User: A lone tryptophan sits in the binding site of my target, (4S)-4-hydroxy-5-phosphonooxypentane-2,3-dione isomerase from Pseudomonadota. How does my 72-residue minibinder meet the surface around it?

Target: MPNLVLVVNVTVNPEHTEALKPAMLENAANSVKEDGCLQFDVIQSQDDENTFLFYEVYIDADALASHRETPHFLKYWNMMQELGDGVKRTAQLHDLIS

Starting binder: SVLAGMSPEERERRRAELERRREEMKMMYKMEFMMEAMMFLMENGESLSEEELMEGIEEMYREKLKEYLVLY

A model of the two together, with the target as the first chain:
């Protein structure tokens, strides 16, 4: 089974970006300490500083499910959800084929 | 912003609601998996080997888990 890749696109209303960005970075920094998380990059668009891409790699689907139960993920997730329509998020799963 | 307008009690209530919804979604995908696995066993339990049955159930579990994981 190939490793799993989650590609996340996040667009933040400008008034929320400076508050949410540290939470994105804290989540990423702690996620790479998980045994099942191989990579977690937070990427900010050069054309729109309020648009971000997360490139996440997990050993399998169970590792991603475990990540979704961590205190660092839930802290970020809850903060994002409190912003409601102030944050738009999409995510897609891929297989890592290289 | 919405965060600036909420009391600590309102934020905690909203957190609790979000956690409840997350647990409901987990229960739903597990229930869907269990129902599909039971139907698969009832339909194929006498015609497939134990290895084939286990492989089918494992694949059904993986597909349901992936469907759940893309919800958030």

Advisor: That tryptophan, W77, lies against the binder's last residue, Y72. The binder's first helix runs past target E69, L74, N78 and Q81, while its second covers target A61, D62, L64, A65 and L93. All structures here are computer models, and the effects on binding are predicted from them, not measured.

User: Taking this as the working design, what happens with R22E in the first helix and L69V in the second?

Advisor: The mutant underperforms in silico. Binder R22 ordinarily forms a salt bridge with target E69, hydrogen-bonds to the R68 backbone and touches L74, while binder L69 rests on target A61, L64 and A65. The mutant cannot be placed reliably, so charge repulsion and poorer packing are only possible explanations.

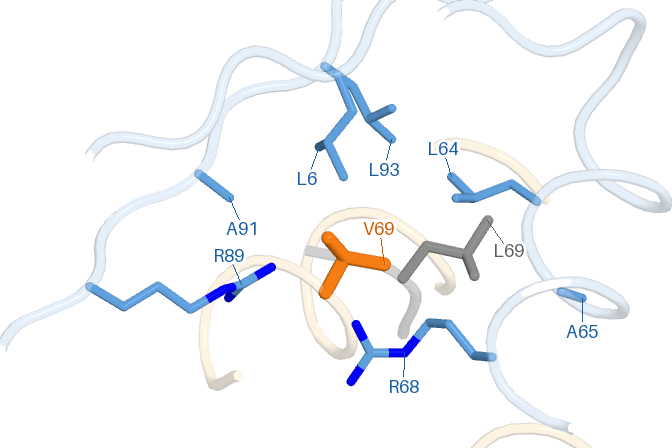
L69V is shown near target L64, A65, R68 and L93, with the old side chain gray, the new one orange and target residues blue. Each close-up shows one of several predicted models, with close polar atoms joined by dashes; the description keeps to bonds found in a majority of the models.

User: What about R22W with K66M in the second helix?

Advisor: This pair is expected to reduce affinity. Tryptophan cannot reproduce arginine's salt bridge to target E69, and methionine replaces a lysine that leans on target L93. No dependable structure emerges to show what either new residue does.

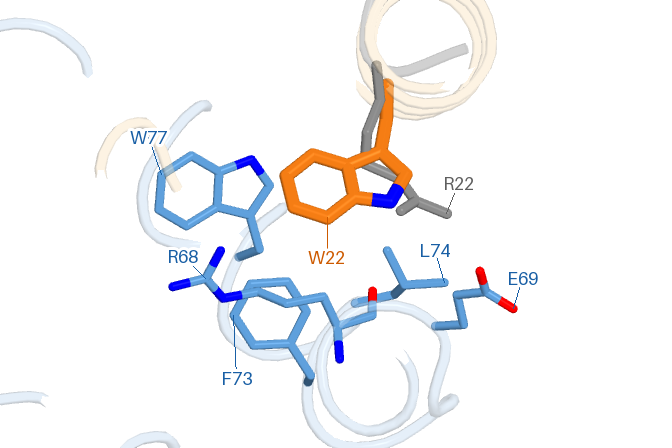
R22W is shown beside target R68, E69, L74 and W77.

User: And Y61R with L65R, both in the second helix?

Advisor: Together they underperform in silico. In the working design, Y61 hydrogen-bonds to target D62, and L65 lies across target A61 and D62. Arginines might seem suited to that aspartate, but losing the leucine's nonpolar packing could cost more. The mutant's placement is too uncertain to tell.

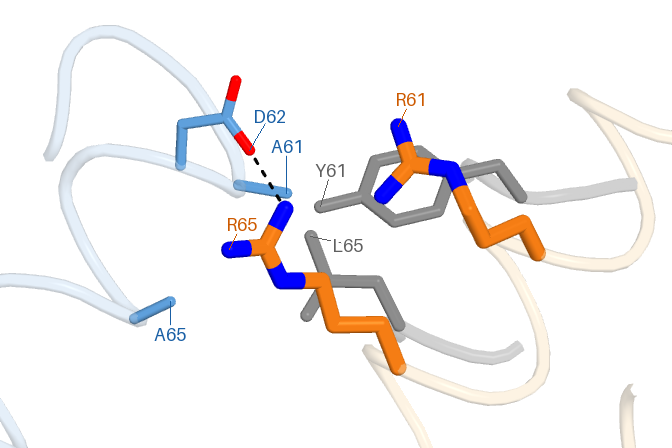
Y61R and L65R appear with target A61, D62 and A65.

User: How do V2F and Y72L, in the binder's terminal loops, fare?

Advisor: Predicted affinity is about unchanged, so neither is kept. F2 reaches target E82 and L83, where valine has no stable partner. L72 retains tyrosine's packing against target R68 and W77 and its backbone hydrogen bond to R89, but loses the F73 contact and the bond to R68. Gains and losses may cancel, or both may be minor.

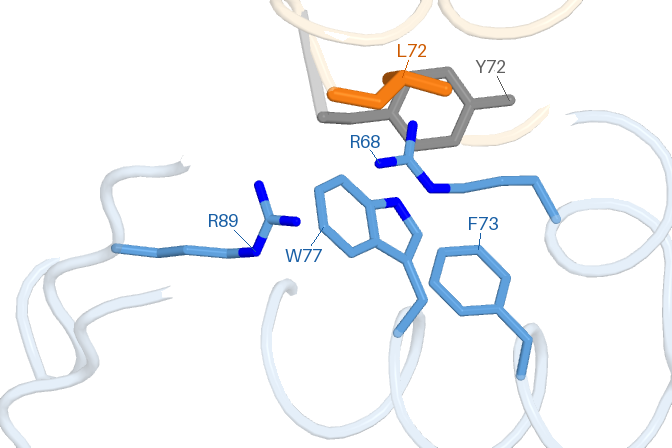
Y72L is drawn among target R68, F73, W77 and R89.

User: Suppose Y72E comes with R11Y in the first helix.

Advisor: Reduced affinity is expected. Binder R11 only grazes target E82, whereas Y72 sits against target R68, F73 and W77. A carboxylate probably suits those aromatic neighbors poorly, though with two substitutions and no trustworthy arrangement, the cause stays open.

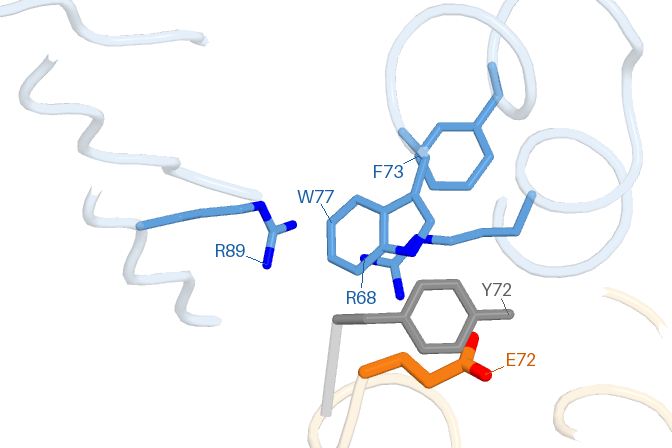
Y72E is shown with target R68, F73, W77 and R89.

User: What does V2N do alone?

Advisor: It performs about level with the working design in silico and is not adopted. Neither valine nor asparagine holds a lasting contact with the target, which suggests that polarity matters little here.

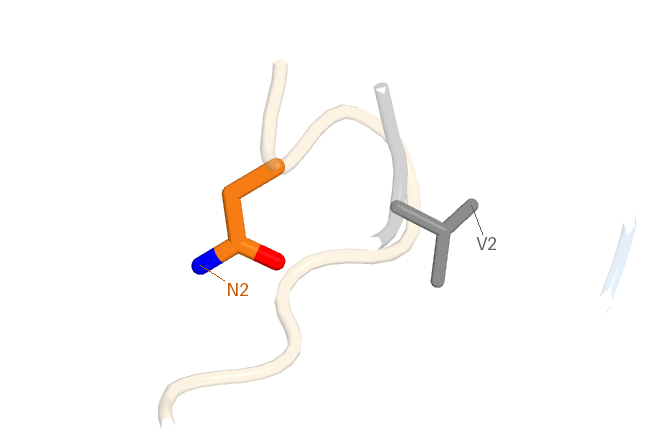
V2N is shown with the old binder overlaid on the new pose and no target residue near enough to draw.

User: What about Y61R with V70A, also in the second helix?

Advisor: This mutant outperforms in silico and becomes the working design. R61 replaces tyrosine's hydrogen bond to target D62 with a salt bridge. A70 only brushes target L93, where valine packs against it. Binder L69 gains packing against target R68, while binder K66 and Y72 lose target L93 and F73, respectively. The charge pairing plausibly outweighs those losses, although neither substitution is isolated. It also points to L65R as the likelier liability in the earlier double-arginine mutant.

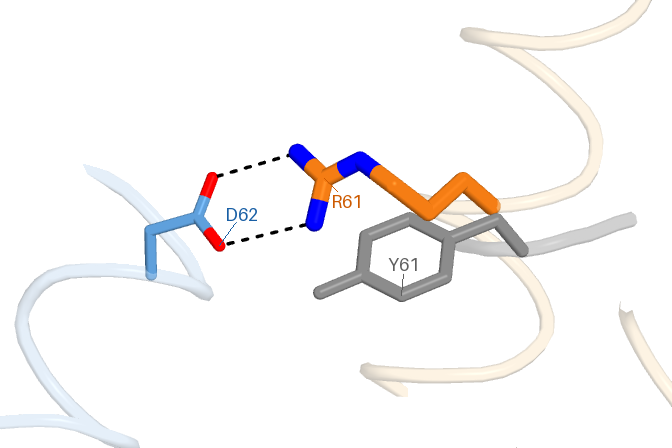
Y61R is shown next to target D62.

User: How about L3S in the opening loop, together with L69Q?

Advisor: A large reduction in affinity is expected. Binder L3 touches target E82 and L83, and L69 nestles among target A61, L64, A65 and R68. Making both leucines polar likely removes useful hydrophobic burial, but the mutant has no reliable bound model to confirm it.

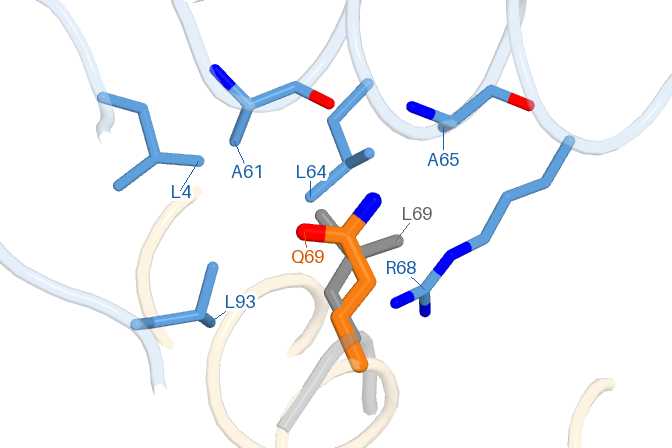
L69Q is overlaid on the earlier design's pose, near target A61, L64, A65 and R68.

User: And L3V with Y72F?

Advisor: The two designs are roughly tied in silico, so the working design stays. V3 keeps target L83 but no longer reaches E82, and binder R22 loses its salt bridge to target E69. F72 preserves tyrosine's backbone hydrogen bonds to target R68 and R89 and its packing against R68 and W77, so the hydroxyl appears dispensable.

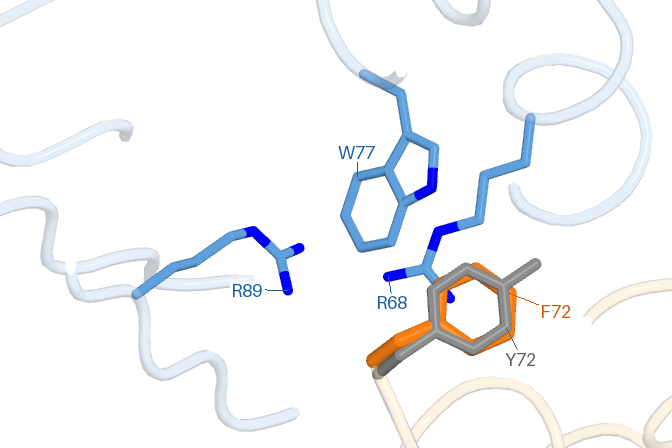
Y72F appears beside target R68, W77 and R89.

User: What happens with R14F in the first helix?

Advisor: It is expected to enhance affinity and is carried forward. Arginine hydrogen-bonds to the backbone of target Q81, whereas phenylalanine lies against Q81 and E82. Those polar residues have nonpolar methylene stems, which may give the ring a good surface to cover.

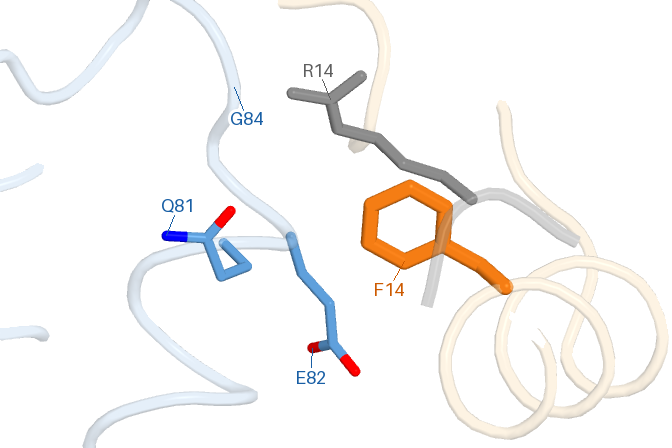
R14F is drawn with target Q81, E82 and G84.

User: What if L18A in the first helix accompanies the reversion R61Y?

Advisor: That mutant underperforms badly in silico. Alanine gives up leucine's contact with target Q81, and tyrosine turns the salt bridge to target D62 back into a hydrogen bond. Binder R22 also leaves target L74. Either substitution could be responsible, and a new salt bridge from binder K66 to target D95 evidently does not compensate.

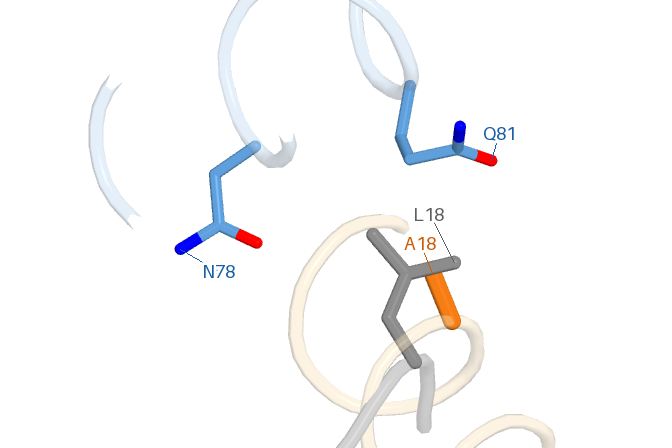
L18A is shown near target N78 and Q81.

User: How does R22F fare by itself?

Advisor: It is expected to reduce affinity sharply. Phenylalanine reaches target W77 but forfeits arginine's salt bridge to E69, hydrogen bond to the R68 backbone and packing against L74. Binder F14 loses target Q81 and E82, and binder R15 stops packing against E82, although K66 again pairs with target D95. Arginine's charged, hydrogen-donating tip seems to help seat the first helix.

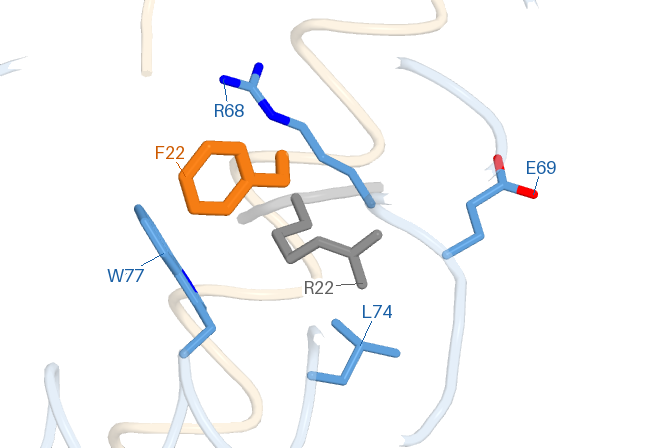
R22F appears among target R68, E69, L74 and W77.

User: What about L3Y and L18Y?

Advisor: In silico, the pair underperforms by a wide margin. Y3 extends from target E82 to H16 and L83, while Y18 leaves target Q81 to pack against and hydrogen-bond with W77. Binder R11 and K66 gain contacts too, but F14 and R15 lose packing against target E82, and R22 against target L74. The bulkier rings may displace their neighbors, though the contacts alone do not explain so large a drop.

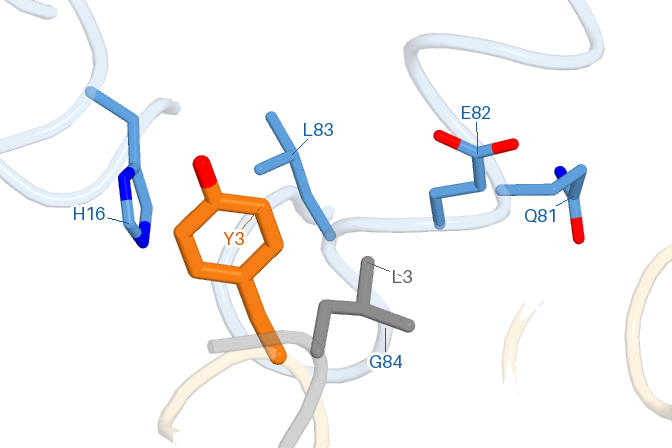
L3Y is shown with target H16, E82 and L83.

User: And R22E with K26F, one helical turn along?

Advisor: Expected affinity is greatly reduced. Binder R22 and K26 both form salt bridges with target E69, and neither replacement keeps a steady hold on the target. Binder F14 also comes off target Q81 and E82. Binder E23 no longer sits close to the like-charged E69, and K66 pairs with target D95, but losing the positive side chains apparently matters more.

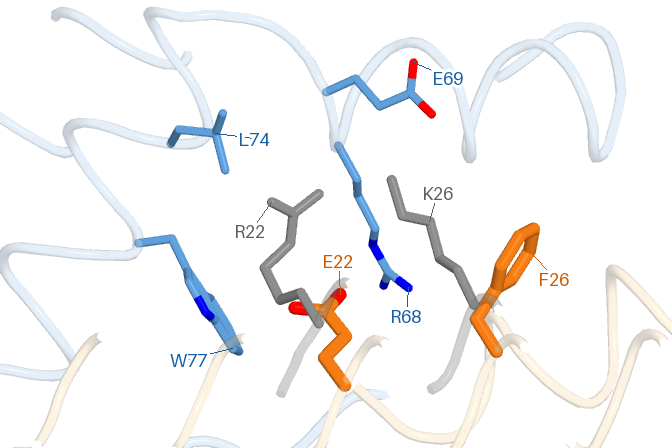
R22E and K26F are drawn near target R68, E69, L74 and W77.

User: What comes of R15H in the first helix and R62Y in the second?

Advisor: The mutant outperforms the working design in silico, and both substitutions are kept. H15 trades arginine's salt bridge to target E82 for a hydrogen bond, still packs there and adds N78. Binder R62 scarcely reaches target M1, whereas Y62 covers M1, D60 and A61 and hydrogen-bonds to the A61 backbone. Binder M6 also settles against target E82. Closer packing on both helices may explain the gain, but the credit cannot be divided.

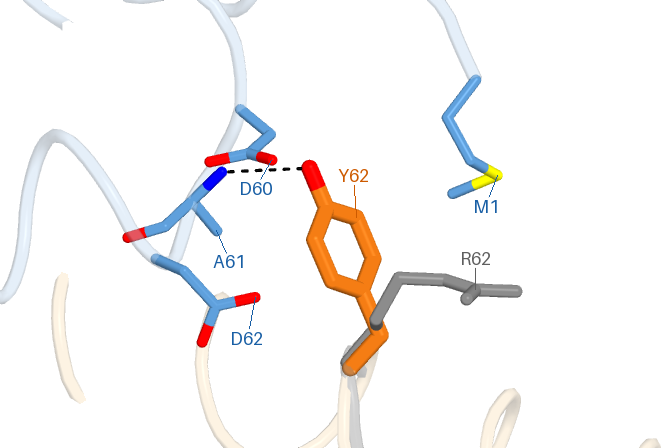
R62Y is shown beside target M1, D60, A61 and D62.

User: What does R61N do?

Advisor: It underperforms heavily in silico. The salt bridge to target D62 disappears, asparagine finds no lasting partner, and binder L69 loses its packing against target R68. Asparagine is both shorter and neutral, so reach, charge or both probably matter here.

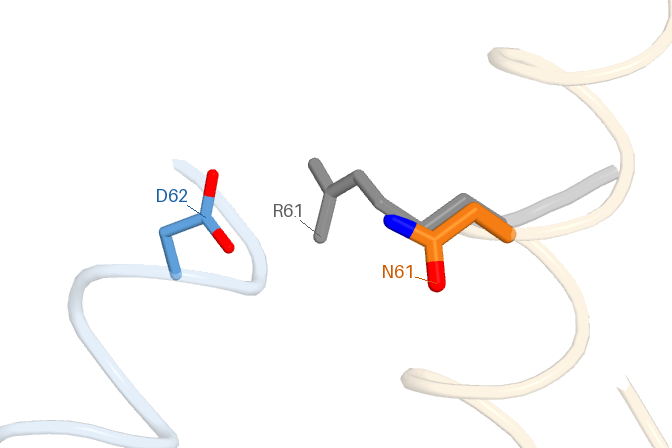
R61N appears with target D62.

User: Which design is best overall?

Advisor: The one carrying R14F, R15H, Y61R, R62Y and V70A far outperforms the start in silico, and its interface is modelled with confidence.

Its sequence is: SVLAGMSPEERERFHAELERRREEMKMMYKMEFMMEAMMFLMENGESLSEEELMEGIEEMRYEKLKEYLALY

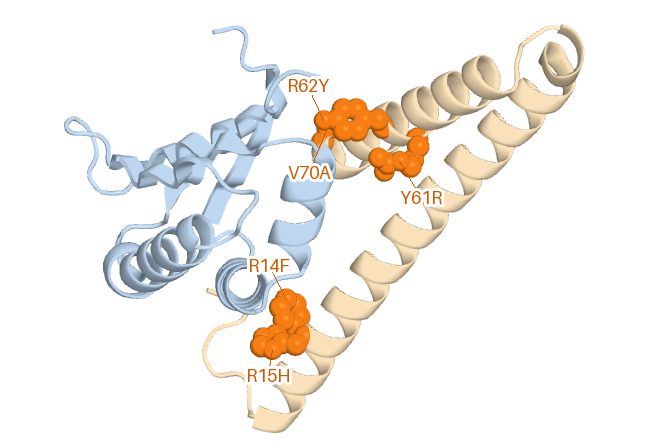
The whole final complex shows the target in pale blue and the binder in pale orange, with side chains that differ from the start as orange spheres.

User: What does this target want from a binder?

Advisor: The predictions favor long, positive side chains facing target E69 and D62. Binder R22 and R61 have the clearest support, since a single substitution at either is very costly, and K26 adds a salt bridge beside R22.

They also favor packing around those charges, notably phenylalanine at binder position 14 against target Q81 and E82. H15 and Y62 are favored as a pair. Leucines at binder positions 18, 65 and 69 look worth keeping, as does a compact nonpolar residue at 3, although that evidence comes from paired substitutions. Against target W77, binder position 72 appears to accept tyrosine, phenylalanine or leucine, while position 2 seems permissive and 70 can be small.

The predictions argue against acidic or aromatic residues at binder position 22 and a short, neutral one at 61. Less certainly, they disfavor alanine or tyrosine at 18, polar replacements for the interface leucines and glutamate at 72. New contacts are not expected to enhance affinity when they come at the expense of these salt bridges and the packing around them.